Fitting a minibinder to a bacterial rhodanese-like protein

An exposed protein surface that mixes greasy and charged side chains poses a chemical problem: a binder must cover the first kind without stripping water from the second and offering nothing in return. Here the surface belongs to a bacterial rhodanese-like domain-containing protein, and the binder is a helical minibinder of 93 residues. Every structure and binding outcome below is computed, not measured.

Target sequence: MYKADLGPKETFQKMQEDPDAVMIDVRTQAEWAYVGGPVVERLMRLSWQVFPEMHVNESFVEHFASTDLPRDTQIFLLCRSGVRSAAAASALTEAGYENCYNVATGFEGDKDENGHRGNVNGWKHDGLPWVQG

Starting binder sequence: MDKKEVKEVVEKIKNADDKEETYELIQKAADDIDQSEDNKKLFLFLIEKIGEIKGRKERYILALGYLMTWAKDEGLLTEEIRKKLLEVRKKLQ

Predicted complex (target, then binder):
Amino acid sequence: MYKADLGPKETFQKMQEDPDAVMIDVRTQAEWAYVGGPVVERLMRLSWQVFPEMHVNESFVEHFASTDLPRDTQIFLLCRSGVRSAAAASALTEAGYENCYNVATGFEGDKDENGHRGNVNGWKHDGLPWVQG
Amino acid sequence: MDKKEVKEVVEKIKNADDKEETYELIQKAADDIDQSEDNKKLFLFLIEKIGEIKGRKERYILALGYLMTWAKDEGLLTEEIRKKLLEVRKKLQ
Repeated sequence: MYKADLGPKETFQKMQEDPDAVMIDVRTQAEWAYVGGPVVERLMRLSWQVFPEMHVNESFVEHFASTDLPRDTQIFLLCRSGVRSAAAASALTEAGYENCYNVATGFEGDKDENGHRGNVNGWKHDGLPWVQG
Repeated sequence: MDKKEVKEVVEKIKNADDKEETYELIQKAADDIDQSEDNKKLFLFLIEKIGEIKGRKERYILALGYLMTWAKDEGLLTEEIRKKLLEVRKKLQ
């Protein structure tokens, strides 16, 4: 089991406190281009699902491991709303990474009562640094 | 949401001033469709109608790529829908 679910504000603060921490944005390239992305010092973009088949990226762990980062590195995994990133955090944890966190609510956040995202929670809603892609 | 409402949203999408408004309208339409009884049929209809819009193809190529990810996450991505997204996206190129 990955270490914890953390909200975006707590994630941002932890990353500011640890210059070695990394964030993995596990969204697709289309999401980065159309929705935008977080601004953090160490951002890695590595998709959990691969366009156009949308299968799980079977090389996800291998690609991250190629960075040779220490096994105790703080790793914050981010997706749209926290689901894909939880799966990715679990995969890295099973591979031996000790400090994987899921960014709960993600970049765009949960749906409100009208089925729309961005009005309840999420990185953008919380006012954290981000750029349009 | 029904097909009449999807056509109305597509007209708004067609007339959007910039990329950000286009994206917001498409995302809202997708979310509204997800709450509908015939969501898979309505989603296919939305994809088809977006593919019929003339001009500003880059916006719609990117939007259809986003909708692929969205549909997978929401449990709406059937093989039929995946193929339609790719077909329409290719036509716009």

The binder meets the target chiefly through helices 2, 4 and 5. Substituted residues always belong to the binder, and the partners they touch belong to the target. Each variant is compared with the parent, the best design so far.

The first variant is E24->Q/K28->R/D73->E. In helix 2, E24 has no steady partner and K28 rests against H116; in helix 4, D73 forms salt bridges with R80 and R84 but lies near the target's like-charged E31. These substitutions may render the binder far more potent, and the variant becomes the parent. Q24 remains free, R28 adds a hydrogen bond to H116, and E73 keeps the R84 bridge while bonding to Q49. The longer acid may escape some repulsion, though the credit cannot be divided.

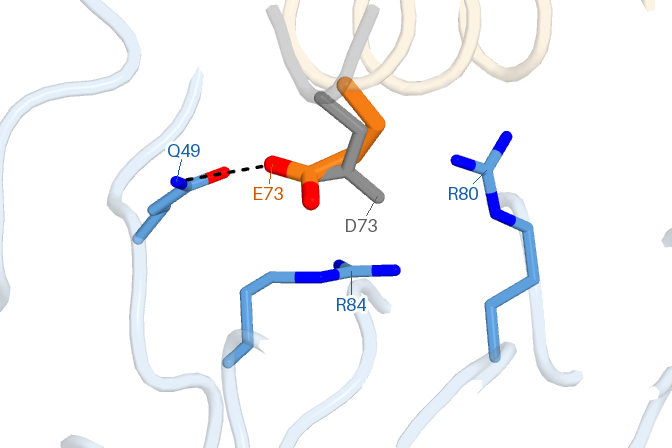
D73->E beside target Q49, R80 and R84, with the old side chain gray, the new one orange and target residues blue. Dashes in these pictures mark polar contacts in a single prediction; only those that persist from model to model count as bonds in the text.

Next comes T22->N/Y23->F/M68->Y. In helix 2, T22 grazes Y34 and Y23 lies against it, while M68 in helix 4 touches F51 and M54. The predicted interaction benefits greatly, and all three are carried forward. N22 hydrogen-bonds to Y34, F23 covers Y34 and V35, and Y68 spans F51, P52 and M54, bonding to the P52 backbone. Aromatic rings plausibly suit both hydrophobic patches.

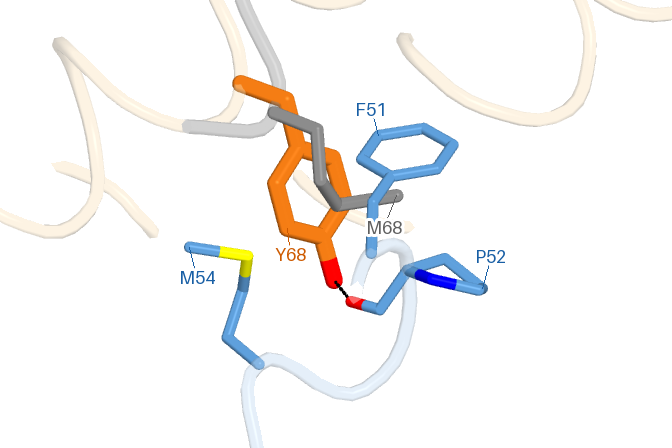
M68->Y with target F51, P52 and M54.

R59->A/E74->Y alters helix 4, where R59 only brushes Y34 and E74 forms salt bridges with R80, K111 and R117. Predicted affinity is severely compromised, and the binder cannot be placed with confidence. Removing the acid from a cluster of three positive charges is the likelier cause, although it is not tested alone.

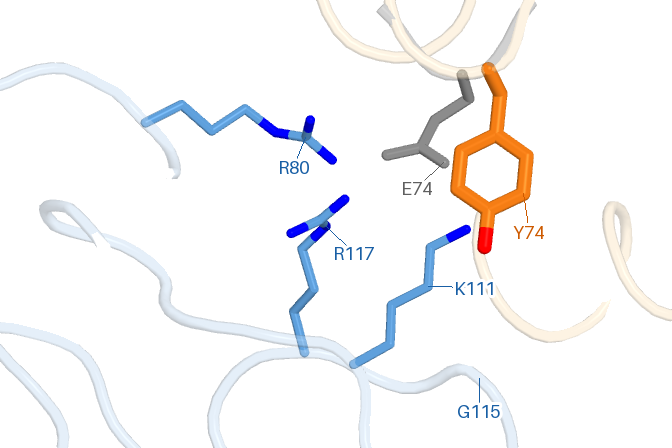
E74->Y, laid onto the parent's pose, with target R80, K111 and R117.

In T69->I/E73->Q, the threonine in helix 4 touches the target's E31 and M54, and the glutamate pairs with R80 and R84. The pair may render the binder much less potent. I69 extends to T28 and F51, but Q73 offers R80 a hydrogen bond in place of the salt bridges. Extra nonpolar contact apparently does not make up for the lost charge.

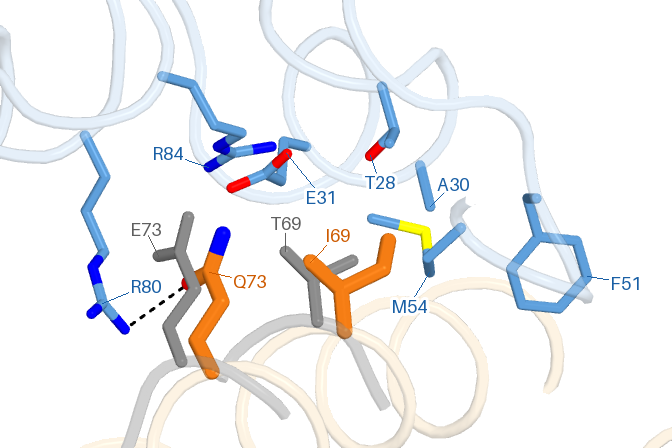
T69->I/E73->Q with target T28, E31, F51, M54, R80 and R84.

L86->F replaces a helix 5 leucine in light contact with F51 and P52. The modelled interaction suffers badly. F86 settles against P52, while binder residues K19, D31 and L62 lose contacts elsewhere, suggesting that the larger ring shifts the whole binder.

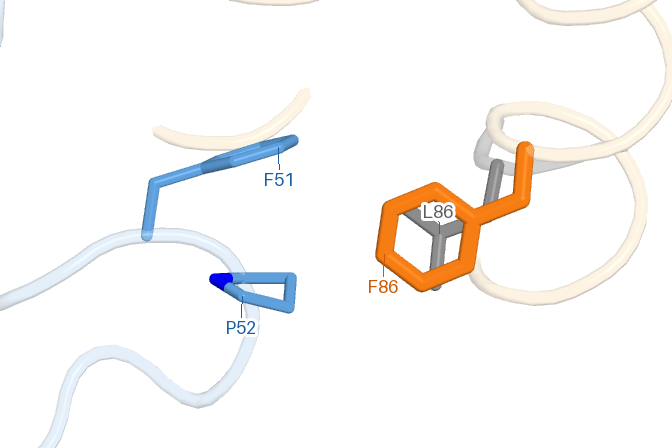
L86->F with target F51 and P52.

D32->L/L86->V changes that leucine together with a helix 2 aspartate that hydrogen-bonds to H116. Expected affinity is heavily compromised, with no reliable binding geometry. Leucine cannot make the hydrogen bond and valine has less reach, so either could be responsible.

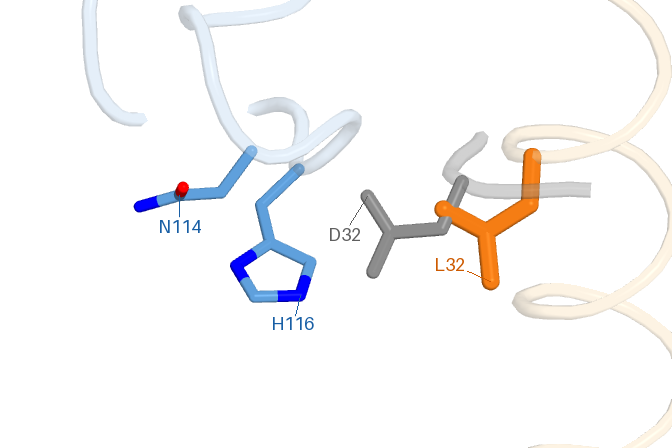
D32->L with target N114 and H116.

D32->Y/T69->Y exchanges the same partner of H116 and the threonine beside the target's E31 and M54. The binder is predicted to be far less potent, and its placement is again uncertain. Large rings may crowd positions that held small polar groups.

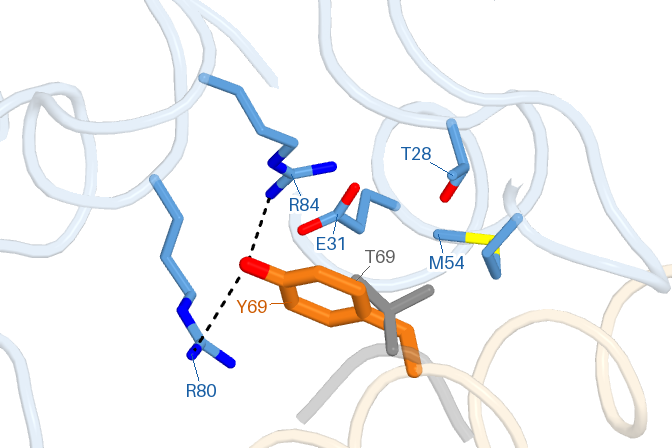
T69->Y with target T28, E31, M54, R80 and R84.

N22->K/D31->G/Q35->K falls entirely in helix 2. N22 bonds to Y34, D31 touches H116 and bonds to the R117 backbone, and Q35 skims N114 and G115. The computed interaction suffers greatly, and no convincing complex emerges. Glycine may loosen the helix, and the added positive charge may suit the target's basic loop poorly.

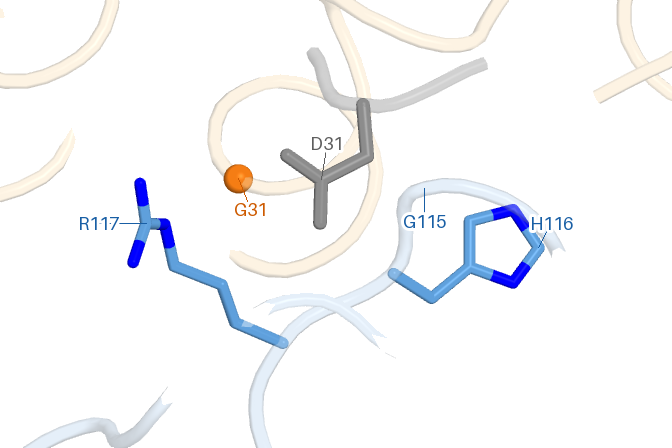
D31->G, laid onto the parent's pose, with target G115, H116 and R117.

E20->D shortens a helix 2 acid that forms a salt bridge with K124, lies against W130 and makes a backbone hydrogen bond with Q132. Predicted affinity is improved, and this variant becomes the parent. D20 keeps the K124 and W130 contacts. A shorter side chain has less freedom to lose on binding, but the contacts themselves do not explain the gain.

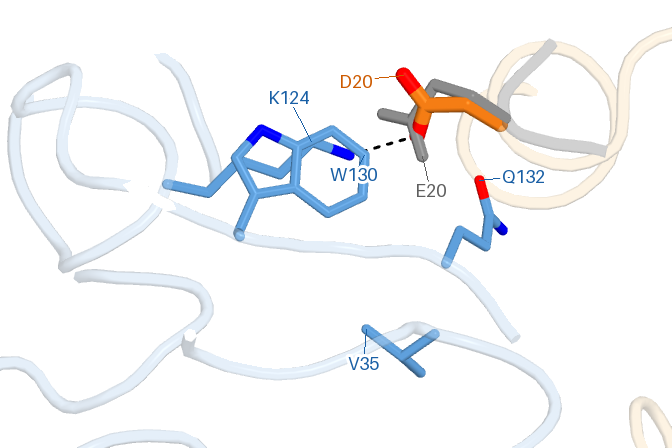
E20->D with target K124, W130 and Q132.

D20->A/E73->L replaces the acid paired with K124 and the one paired with R80 and R84. It may render the binder far less potent. A20 touches only Q132, and L73 lies against both arginines without balancing their charge. The missing salt bridges probably account for the decline.

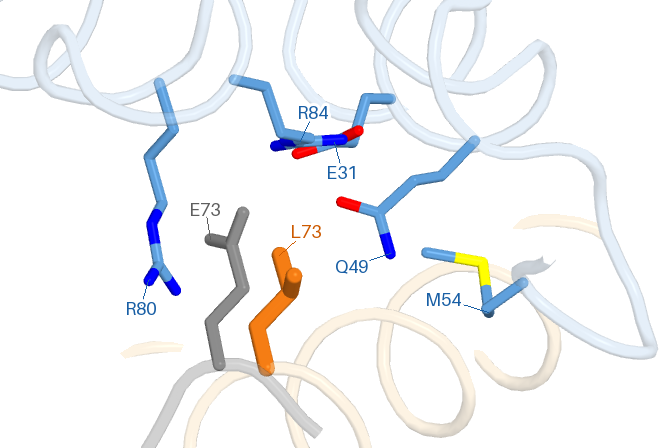
E73->L with target Q49, R80 and R84.

In R28->V/A63->S/Y66->V, R28 bonds to H116, while in helix 4 A63 touches Y34 and Y66 covers Y34 and V35 and bonds to E108. The predicted interaction suffers severely, leaving no dependable model of the complex. The variant probably weakens both the nonpolar cover over Y34 and the hold on H116.

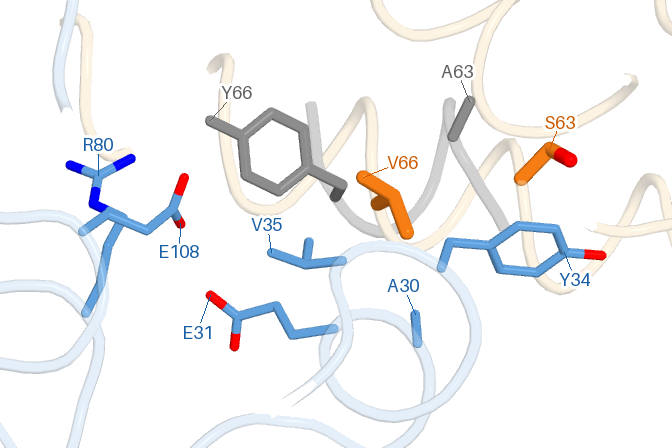
Y66->V/A63->S with target Y34, V35 and E108.

D31->S changes the aspartate that touches G115 and H116 and bonds to the R117 backbone. Expected affinity is essentially unaltered, and the parent stays. S31 bonds to the G115 backbone instead, so neither the charge nor that particular R117 bond seems essential.

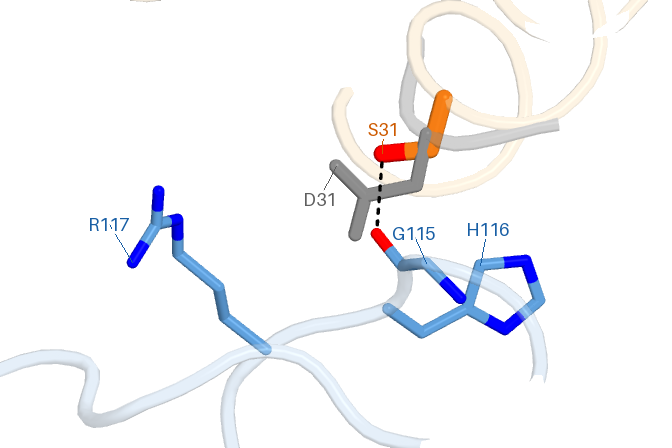
D31->S with target G115, H116 and R117.

Q27->H/K72->S/E73->Y involves a helix 2 glutamine that bonds to E108 and touches R117, a helix 4 lysine resting on M54, and the acid facing R80 and R84. The binder is modelled as much less potent. H27 and S72 keep only faint contact, and Y73 reaches Q49, M54 and R84 but forms no salt bridge. Every variant that neutralizes position 73 has fared poorly, although always with other substitutions.

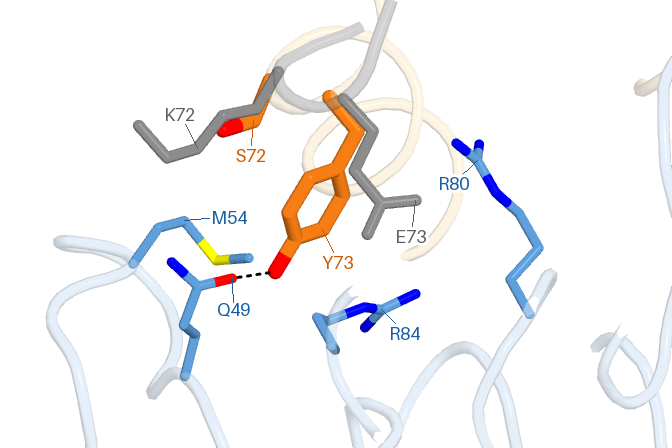
E73->Y/K72->S with target Q49, M54, R80 and R84.

In R28->K/L62->D/T69->D, R28 bonds to H116, L62 in helix 4 lies over A30, A33 and Y34, and T69 touches the target's E31 and M54. The computed interaction suffers greatly. K28 loses the hydrogen bond, D62 brings a charge onto a hydrophobic patch, and D69 bonds to T28 but sits near the target's negative E31. Each is a plausible cost.

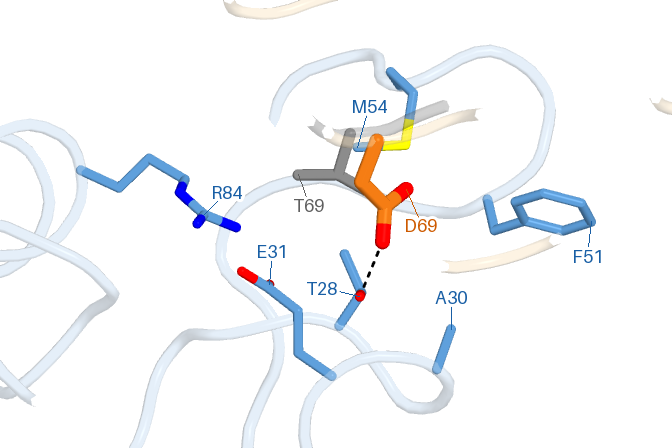
T69->D with target T28, E31 and M54.

D31->E/K72->F changes the aspartate along G115, H116 and R117 and the lysine on M54. Predicted affinity is improved, and both substitutions enter the parent. The binder's E31 keeps the H116 contact and the R117 backbone bond, and F72 rests on M54. A phenyl ring is probably a better neighbor for methionine than lysine is, though its effect is not isolated.

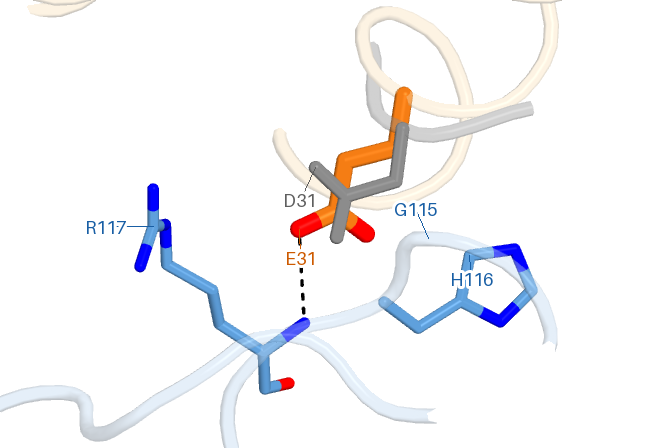
D31->E with target G115, H116 and R117.

D20->E/F23->Y restores two starting residues, where D20 meets K124, W130 and Q132 and F23 covers Y34 and V35. It may leave the binder about equally potent, and the parent is retained. E20 keeps the salt bridge, and Y23 keeps the ring contacts while bonding to E108. The extra bond brings no net gain, perhaps because it offsets the return to the longer acid.

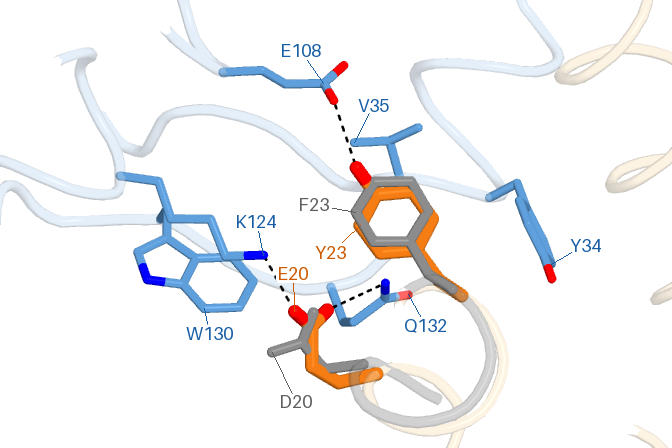
F23->Y/D20->E with target Y34, V35, E108, K124, W130 and Q132.

Y66->N replaces the helix 4 ring lying over Y34 and V35. The predicted interaction suffers greatly. N66 touches only Y34, and the binder's I26 loses its contact with that residue too. This single substitution suggests that a large ring here holds the surrounding hydrophobic cluster together.

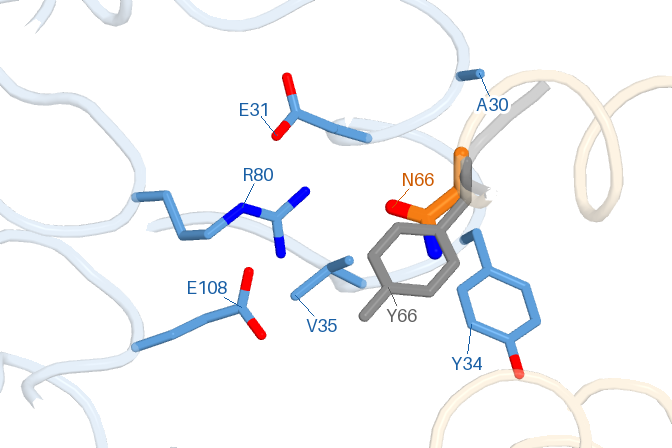
Y66->N with target Y34, V35 and E108.

The best design is therefore the D31->E/K72->F variant, which also carries E20->D/T22->N/Y23->F/E24->Q/K28->R/M68->Y/D73->E. Its interface is modelled with confidence, and it is predicted to bind far better than the starting design.

Final binder sequence: MDKKEVKEVVEKIKNADDKDENFQLIQRAAEDIDQSEDNKKLFLFLIEKIGEIKGRKERYILALGYLYTWAFEEGLLTEEIRKKLLEVRKKLQ

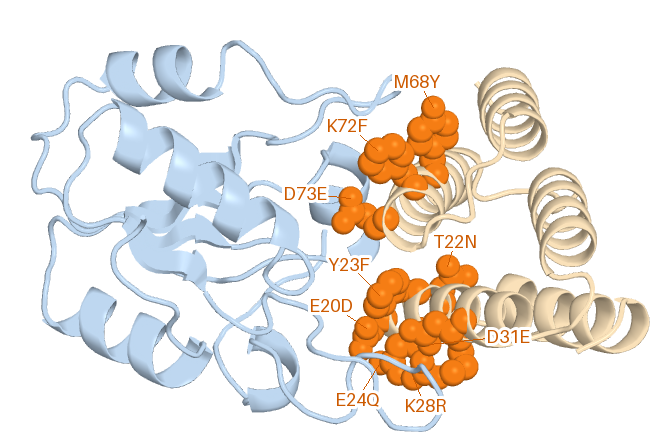
The final complex, with the target pale blue, the binder pale orange and side chains that differ from the start as orange spheres.

The predictions favor a binder that covers two hydrophobic patches and answers the positive charges around them. Over the target's Y34 and V35, they favor rings at binder positions 23 and 66, supported by L62 and A63. Over the target's F51, P52 and M54, they favor Y68 and F72, with leucine at 86. Binder acids belong at 20, facing K124; at 73, facing R80 and R84; and at 74, facing R80, K111 and R117. The target's loop around H116 is served by the binder's hydrogen-bonding R28 and D32, with more latitude at 31.

The clearest things to avoid, each tested alone, are asparagine at 66 and phenylalanine at 86. Evidence from combined substitutions also argues against neutralizing the acids at 20, 73 and 74, placing a charge at 62, or putting bulk or negative charge at 69.